Side-chain replacements in a minibinder against a Bacillales receiver domain

The target is a cyclic-phosphate processing Receiver domain-containing protein from Bacillales, or one domain of it: MIHVYLDDSRPCPQGFVLAKDAKECITLLEECEVDILSLDHDLGWMSKQTGMDVVIWLIQHRKFPRTIYIHTSSPSACTQMYQMLGTVKPDRMGLFAHRMPEEVLLGVAQGTYPSKP

The starting binder has 73 residues: NNMYSPEEKMQAFIEMMQQLKADIRAGKLTGEVALAKLKAGIKSNRENGVYTKEDEKKFNEFAETVVDIHKDQ

This is the structural model for those sequences.
């Protein structure tokens, strides 16, 4: 399993695979088994797609990672992504309308983050 | 021609979906009736200019997927 961080500007956390746009993020979701997915919404003014496009893709292909954090600073975008996923997500998927807590970041960086079936 | 942002188009869909999910949980609708109502609302949004024809296709497919996910749960 891998951990994916979707952001066009922020530093990628240790232990995460960076995706700088929606297309790259979707490719990782297609080709890999993903544990944590942390999503921004706004991916730069040049991008035609946003983090919402990743959410739509996850639902359309039923490829839910084990945990989603929504780390965008836009409250309206965060609410929409949270509501959309929350309506359809499997019970097993964690969904959080906030950035990863420090204990999660440290656990992944140290290789101690627990992934439970 | 596109007076509505992608965010506004998605909000319209979310509101329809949440209302129908509440009705299903209350026992007022079956999943098949909920899908029919979602498609009717999406068509109404296309007729009212909120959705393009391409939006209607995308949201109809999305609505089918949402209902299928609930059937597997």
């Amino acid at each position: 399993m891998i951990h994916v961080y979707l952001d066009d500007s922020r530093p990628c956390p240790q232990g995460f695979v960076l995706a700088k746009d929606a297309k790259e993020c979707i490719t990782l979701l297609e080709e890999c088994e993903v544990d944590i997915l942390s999503l921004d919404h706004d991916l730069g003014w040049m991008s035609k797609q946003t983090g919402m496009d990743v959410v739509i893709w996850l639902i359309q292909h039923r490829k839910f990672p084990r945990t989603i954090y929504i780390h965008t600073s836009s409250p309206s975008a965060c609410t929409q992504m949270y509501q959309m996923l929350g309506t359809v997500k499997p019970d097993r998927m964690g969904l959080f309308a906030h950035r990863m807590p420090e204990e999660v970041l440290l656990g992944v960086a140290q290789g101690t983050y627990p992934s439970k079936p | 021609n596109n007076m509505y942002s992608p965010e506004e188009k998605m909000q319209a869909f979310i509101e329809m979906m949440q209302q129908l999910k509440a009705d299903i949980r209350a026992g007022k609708l079956t999943g098949e009736v909920a899908l029919a109502k979602l498609k009717a609302g999406i068509k109404s949004n296309r007729e009212n200019g909120v959705y393009t024809k391409e939006d209607e296709k995308k949201f109809n497919e999305f609505a089918e997927t949402v209902v299928d996910i609930h059937k597997d749960q």

The target site combines nonpolar side chains (Met52, Ile56, Ile59, Ala77, Met84, Val88) with Gly86 and polar ones (Gln60, Ser76, Gln80, Gln83, Thr87), all on helices, while loops contribute Arg62, Phe64 and Lys89. All structures and binding outcomes here are computed estimates, and none has been measured.

1. Problem: The starting design is the current lead, and it cannot be placed reliably on the target, so the contacts of its Glu7 (helix 1) and Ile69 (helix 3) are unknown. Is there any binding benefit from E7N/I69F? Solution: None; the pair is a predicted liability and is dropped. This candidate also lacks a dependable placement, leaving no contacts to explain the result.

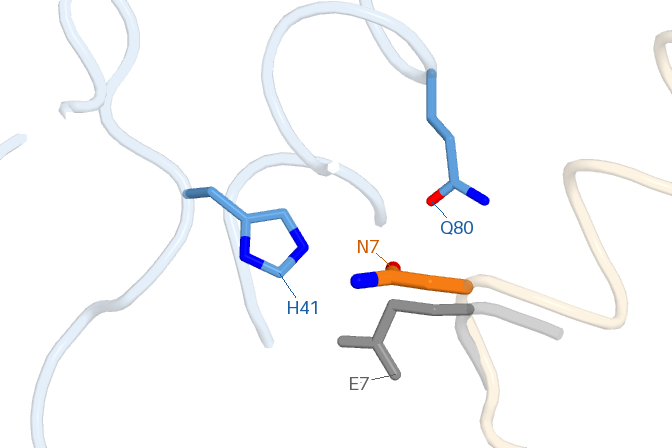
E7N is shown with target His41 and Gln80, the old side chain in gray, the new in orange and target residues in blue. These views use one predicted model apiece and draw its polar contacts as dashes; the text goes by what most predictions agree on, which may be fewer bonds.

2. Problem: Binder His70 and Asp72 lie late in helix 3, their contacts likewise uncertain. What is the verdict on H70L/D72E? Solution: Highly beneficial in prediction, and this candidate becomes the current lead. The binder now has a defined placement, with Glu72 forming a salt bridge to target Arg62 and Leu70 grazing target Thr87 and Val88. Glutamate's longer reach may help, as may leucine's preference for helices, but their contributions cannot be separated.

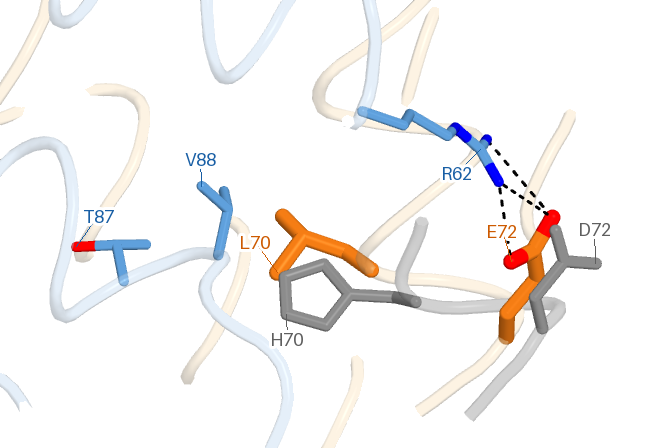
H70L/D72E is shown with target Arg62, Thr87 and Val88.

3. Problem: Binder Leu38, in helix 2, has no lasting target contact, while Phe62, in helix 3, rests against target Ile56, Ile59, Gln60 and Met84. Does L38M/F62L weaken binding? Solution: No, it strengthens predicted binding, and both replacements join the current lead. Met38 stays off the target, and Leu62 keeps all those partners except Met84. Binder Phe13 now meets target Met84, and binder Val66 meets target Val88. The smaller leucine may let the helices settle closer, though Met38 could also contribute.

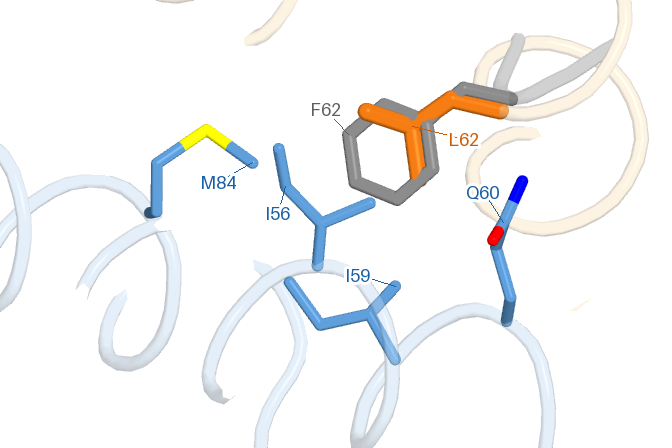
F62L is shown with target Ile56, Ile59, Gln60 and Met84.

4. Problem: Binder Ile69 lies against target Arg62 and Val88. Does the I69L variant represent an improvement in binding? Solution: No; modelled binding is about the same, and Ile69 stays. Leu69 keeps both partners and adds target Phe64, while binder Thr65 reaches target Ile59 and binder Gln73 hydrogen-bonds to the backbone of target Thr87. Either isomer seems to cover this patch adequately, so extra contacts need not bring a gain.

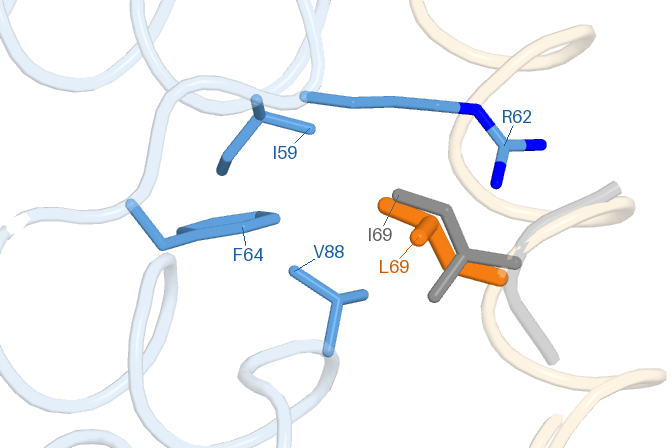
I69L is shown with target Ile59, Arg62, Phe64 and Val88.

5. Problem: Binder Met17, in helix 1, covers target Met84 and Thr87, and binder Leu62 sits against target Ile56, Ile59 and Gln60. Is M17W/L62E affinity-enhancing, affinity-reducing or affinity-neutral? Solution: Strongly affinity-reducing, as computed, so the current lead stands. The candidate no longer has a credible position on the target. Burying a charge against two isoleucines is probably costly, and tryptophan may be too bulky; either could be responsible.

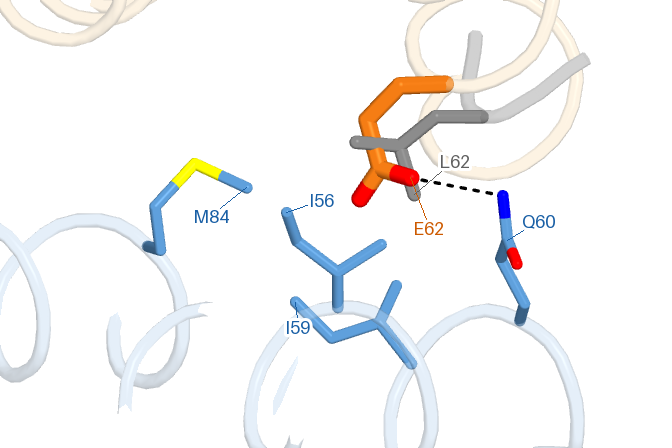
L62E is shown with target Ile56, Ile59, Gln60 and Met84.

6. Problem: Binder Gln18, in helix 1, only brushes target Gln83 and Thr87, while Ile69 contacts target Arg62 and Val88. Does Q18S/I69L leave affinity intact? Solution: No, predicted affinity drops, and neither is kept. Ser18 has no regular partner. Leu69 again adds target Phe64, binder Thr65 reaches target Ile59, and binder Asp68 forms a salt bridge with target Arg62. Since I69L alone is neutral, suspicion falls on serine, which is shorter than glutamine and less suited to a helix.

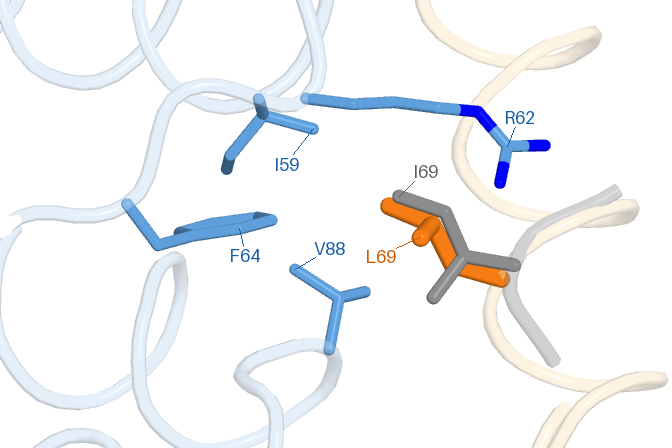
I69L is shown with target Ile59, Arg62, Phe64 and Val88.

7. Problem: Binder Thr65, in helix 3, leans on target Gln60 and Arg62. Is there any binding benefit from T65V? Solution: No benefit and no harm are predicted, so Thr65 remains. Valine keeps both partners, although binder Leu62 loses touch with target Gln60. Threonine and valine have similar branched shapes, which suggests that the hydroxyl is dispensable here.

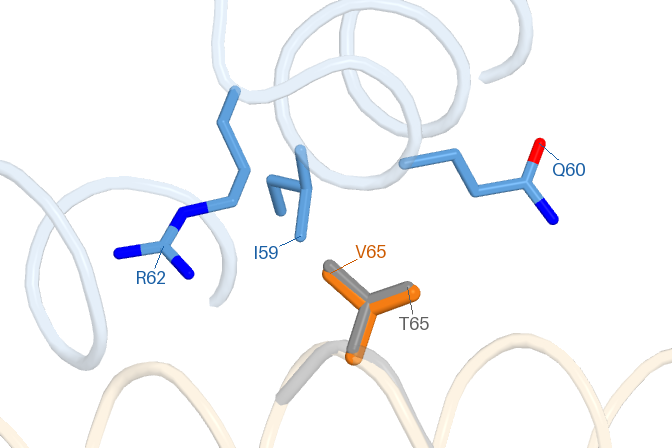
T65V is shown with target Ile59, Gln60 and Arg62.

8. Problem: Binder Glu7 hydrogen-bonds through its backbone to target Gln80. What is the verdict on E7R? Solution: Neutral in prediction, and it is not carried forward. Arg7 keeps that bond, adds one to target Ser76 and lies against target Ala77 and Gln80. A backbone bond can survive a charge reversal, and the added contacts may be too exposed to water to matter much.

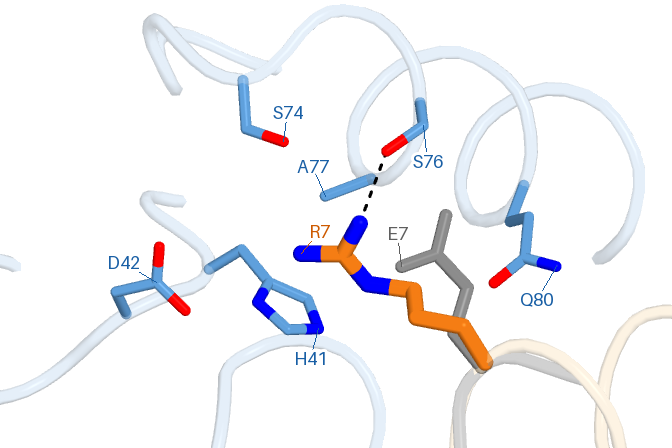
E7R is shown with target His41, Asp42, Ser74, Ser76, Ala77 and Gln80.

9. Problem: Gln73, in the binder's terminal loop, hydrogen-bonds to the backbone of target Val88 and Lys89. Does Q73Y weaken binding? Solution: Yes, it is predicted to, so Gln73 stays. Tyr73 rests on target Val88 but makes neither bond. A ring laid against the surface apparently cannot make up for a flexible amide that pairs with exposed backbone.

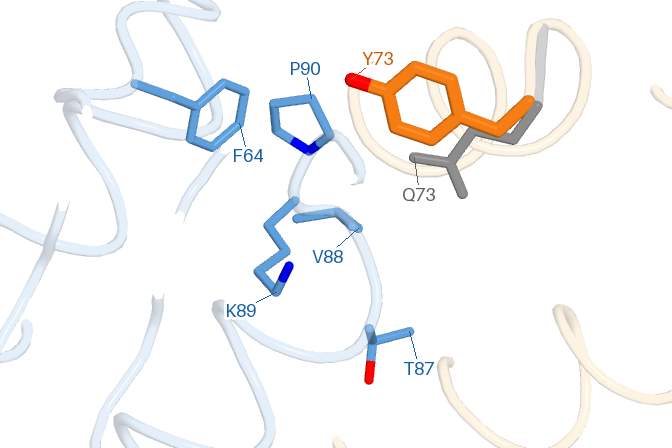
Q73Y is shown with target Phe64, Thr87, Val88, Lys89 and Pro90.

10. Problem: Binder Lys21, in helix 1, lies along target Thr87 and hydrogen-bonds to its backbone, while Ile69 meets target Arg62 and Val88. Does K21E/I69V represent an improvement? Solution: No, a large predicted regression, and the current lead stands. Glu21 hardly reaches Thr87, whereas Val69 keeps both partners. Binder Thr65 gains target Ile59, and binder Leu62 loses target Gln60. Glutamate cannot donate lysine's hydrogen bond, a plausible cause, though the smaller valine may share the blame.

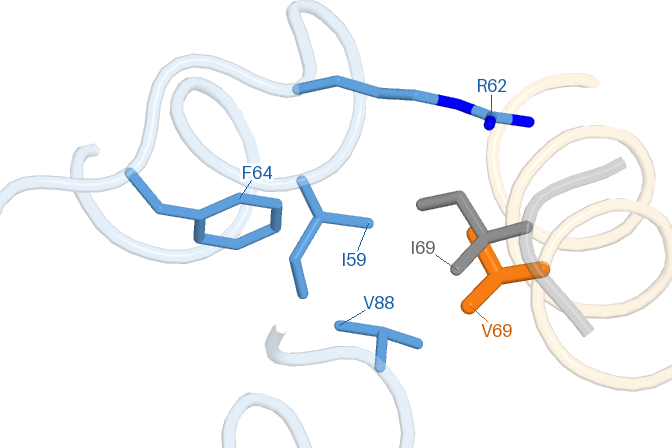
I69V is shown with target Ile59, Arg62, Phe64 and Val88.

11. Problem: Binder Val33, in helix 2, makes no persistent contact with the target. Is V33Q affinity-enhancing, affinity-reducing or affinity-neutral? Solution: Affinity-enhancing, as computed, and this candidate becomes the current lead. Gln33 also stays clear of the target, so contacts do not explain the gain. Glutamine suits helices better than valine does and might steady the binder's fold.

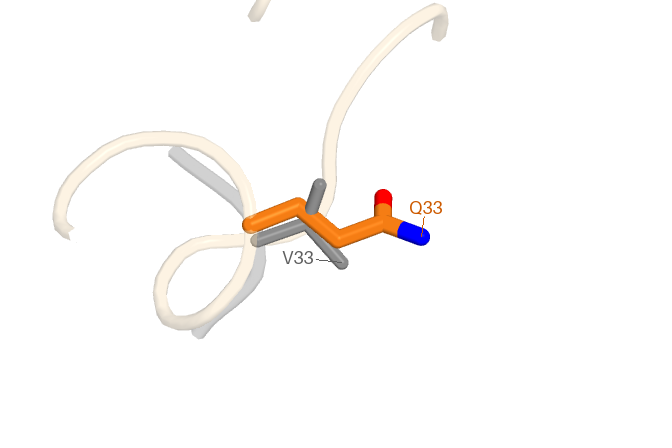
V33Q is shown, with no target residue close enough to be drawn.

12. Problem: In binder helix 1, Ile14 nestles among target Gln80, Gln83 and Met84, and Met17 covers target Met84 and Thr87. Does I14K/M17Q leave affinity intact? Solution: No, expected affinity drops sharply, and the pair is discarded. Both positions keep their neighbours, with Lys14 adding a hydrogen bond to target Gln83 and Gln17 one to the backbone of target Met84. Binder Glu61, Leu62 and Thr65 also gain hydrogen bonds to target Gln60. These bonds probably fail to repay the cost of stripping water from polar groups around Met84.

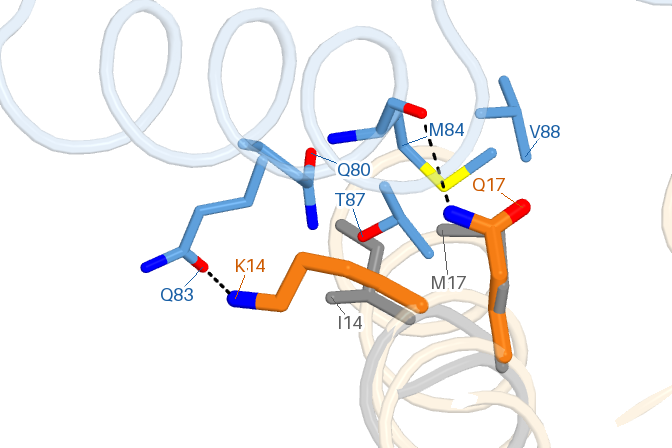
I14K/M17Q is shown with target Gln80, Gln83, Met84, Thr87 and Val88.

13. Problem: Phe13 and Met17, in binder helix 1, both press on target Met84, and Met17 also on target Thr87. Is there any binding benefit from F13M/M17R? Solution: None; it is a severe predicted liability and is not kept. Met13 loses steady contact, while Arg17 retains both partners and hydrogen-bonds to the Met84 backbone. Binder Met10, Lys21 and Leu62 lose their packing against target Ile56, Thr87 and Gln60, respectively. Removing a ring while adding a charge seems to loosen the whole nonpolar cluster.

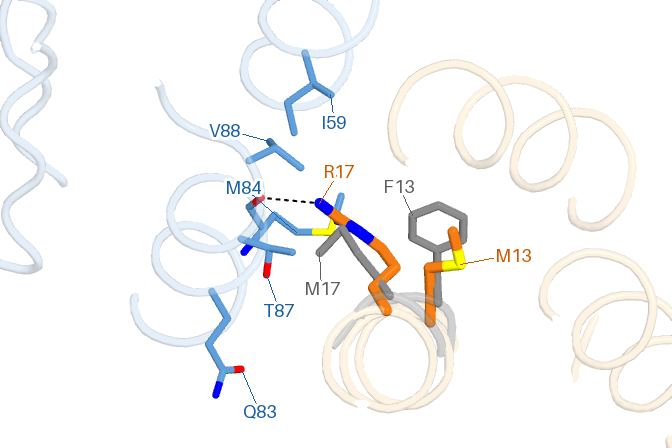
F13M/M17R is shown with target Ile59, Gln83, Met84, Thr87 and Val88.

14. Problem: In the current lead, Glu7 hydrogen-bonds to target Ser76 and, through its own backbone, to target Gln80. Binder Asp68, in helix 3, just skims target Arg62. What is the verdict on E7K/D68A? Solution: Neutral as modelled, and the current lead is unchanged. Lys7 makes both bonds, and Ala68 has no stable partner. Neither negative charge appears essential, in keeping with the result for E7R.

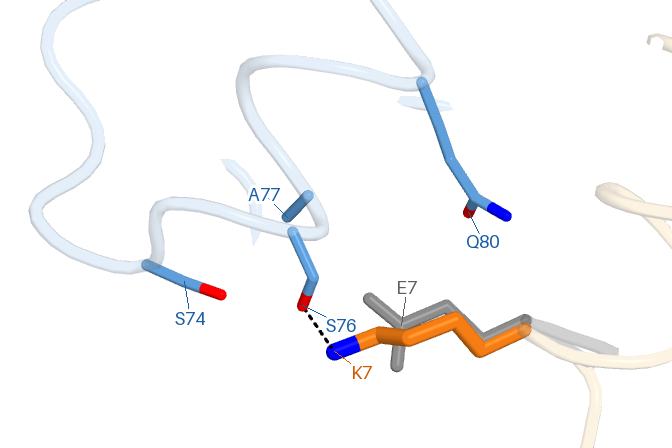
E7K is shown with target Ser74, Ser76, Ala77 and Gln80.

15. Problem: Binder Glu61, in helix 3, makes only glancing contact with target Gln60. Does E61D weaken binding? Solution: No, predicted binding looks unaffected, and Glu61 is retained. Asp61 meets Gln60 just as lightly. Shortening a peripheral side chain while preserving its charge presumably disturbs little.

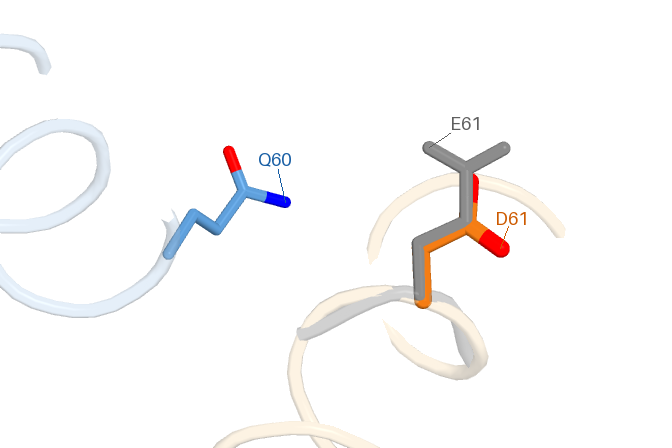
E61D is shown with target Gln60.

16. Problem: Binder Met17 lies over target Met84 and Thr87, and binder Gln18 brushes target Gln83 and Thr87. Does M17I/Q18A represent an improvement? Solution: No, a predicted regression, so neither is adopted. Ile17 keeps both partners, Ala18 has no lasting contact, and binder Met10 loses target Met84. Branched isoleucine may fit less well than flexible methionine, but losing Gln18 could also matter, as the Q18S candidate suggests.

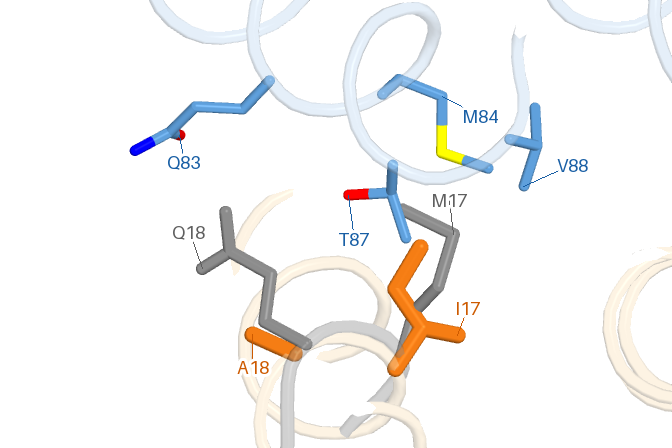
M17I/Q18A is shown with target Gln83, Met84, Thr87 and Val88.

The best design of the series carries V33Q/L38M/F62L/H70L/D72E, has a confidently modelled interface and is predicted to bind far better than the start: NNMYSPEEKMQAFIEMMQQLKADIRAGKLTGEQALAKMKAGIKSNRENGVYTKEDEKKFNELAETVVDILKEQ

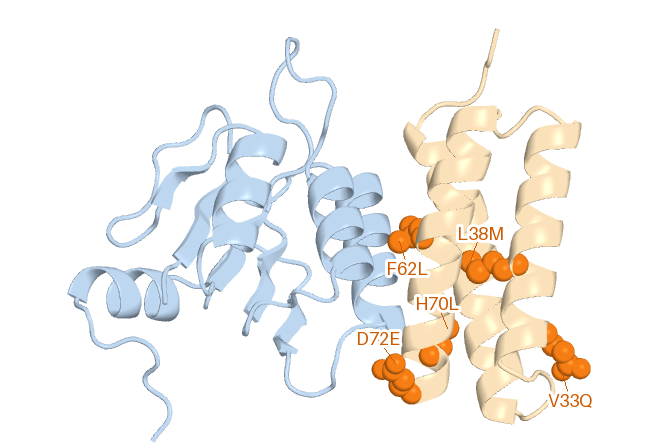
The final complex is shown with the target in pale blue, the binder in pale orange and side chains that differ from the start as orange spheres.

What, then, does this target want from a binder? The predictions favor a nonpolar face built from two helices. On binder helix 1, Met10, Phe13, Ile14 and Met17 gather around target Met84. On helix 3, Leu62 covers target Ile56 and Ile59, while Val66 and Ile69 meet target Val88; leucine serves about equally well at 69.

Around that face, the predictions favor polar side chains with enough reach. Binder Gln11 bonds to target Gln80, binder Glu72 pairs with target Arg62, and binder Lys21 and Gln73 bond to the target backbone from Thr87 to Lys89. The binder's Gln33 helps without steady contact, Gln18 seems worth keeping, and Leu70 and Met38 belong to favorable pairs, although their separate effects are unknown. Binder positions 7, 61, 65 and 68 tolerate some variation.

The predictions disfavor tyrosine at binder position 73, along with candidates that put charged or polar groups at 14, 17 or 62, otherwise replace Phe13 or Met17, or reverse the charge at 21. Apart from the tyrosine, those warnings rest on paired replacements. Together they suggest preserving the nonpolar centre even when a polar replacement offers extra hydrogen bonds.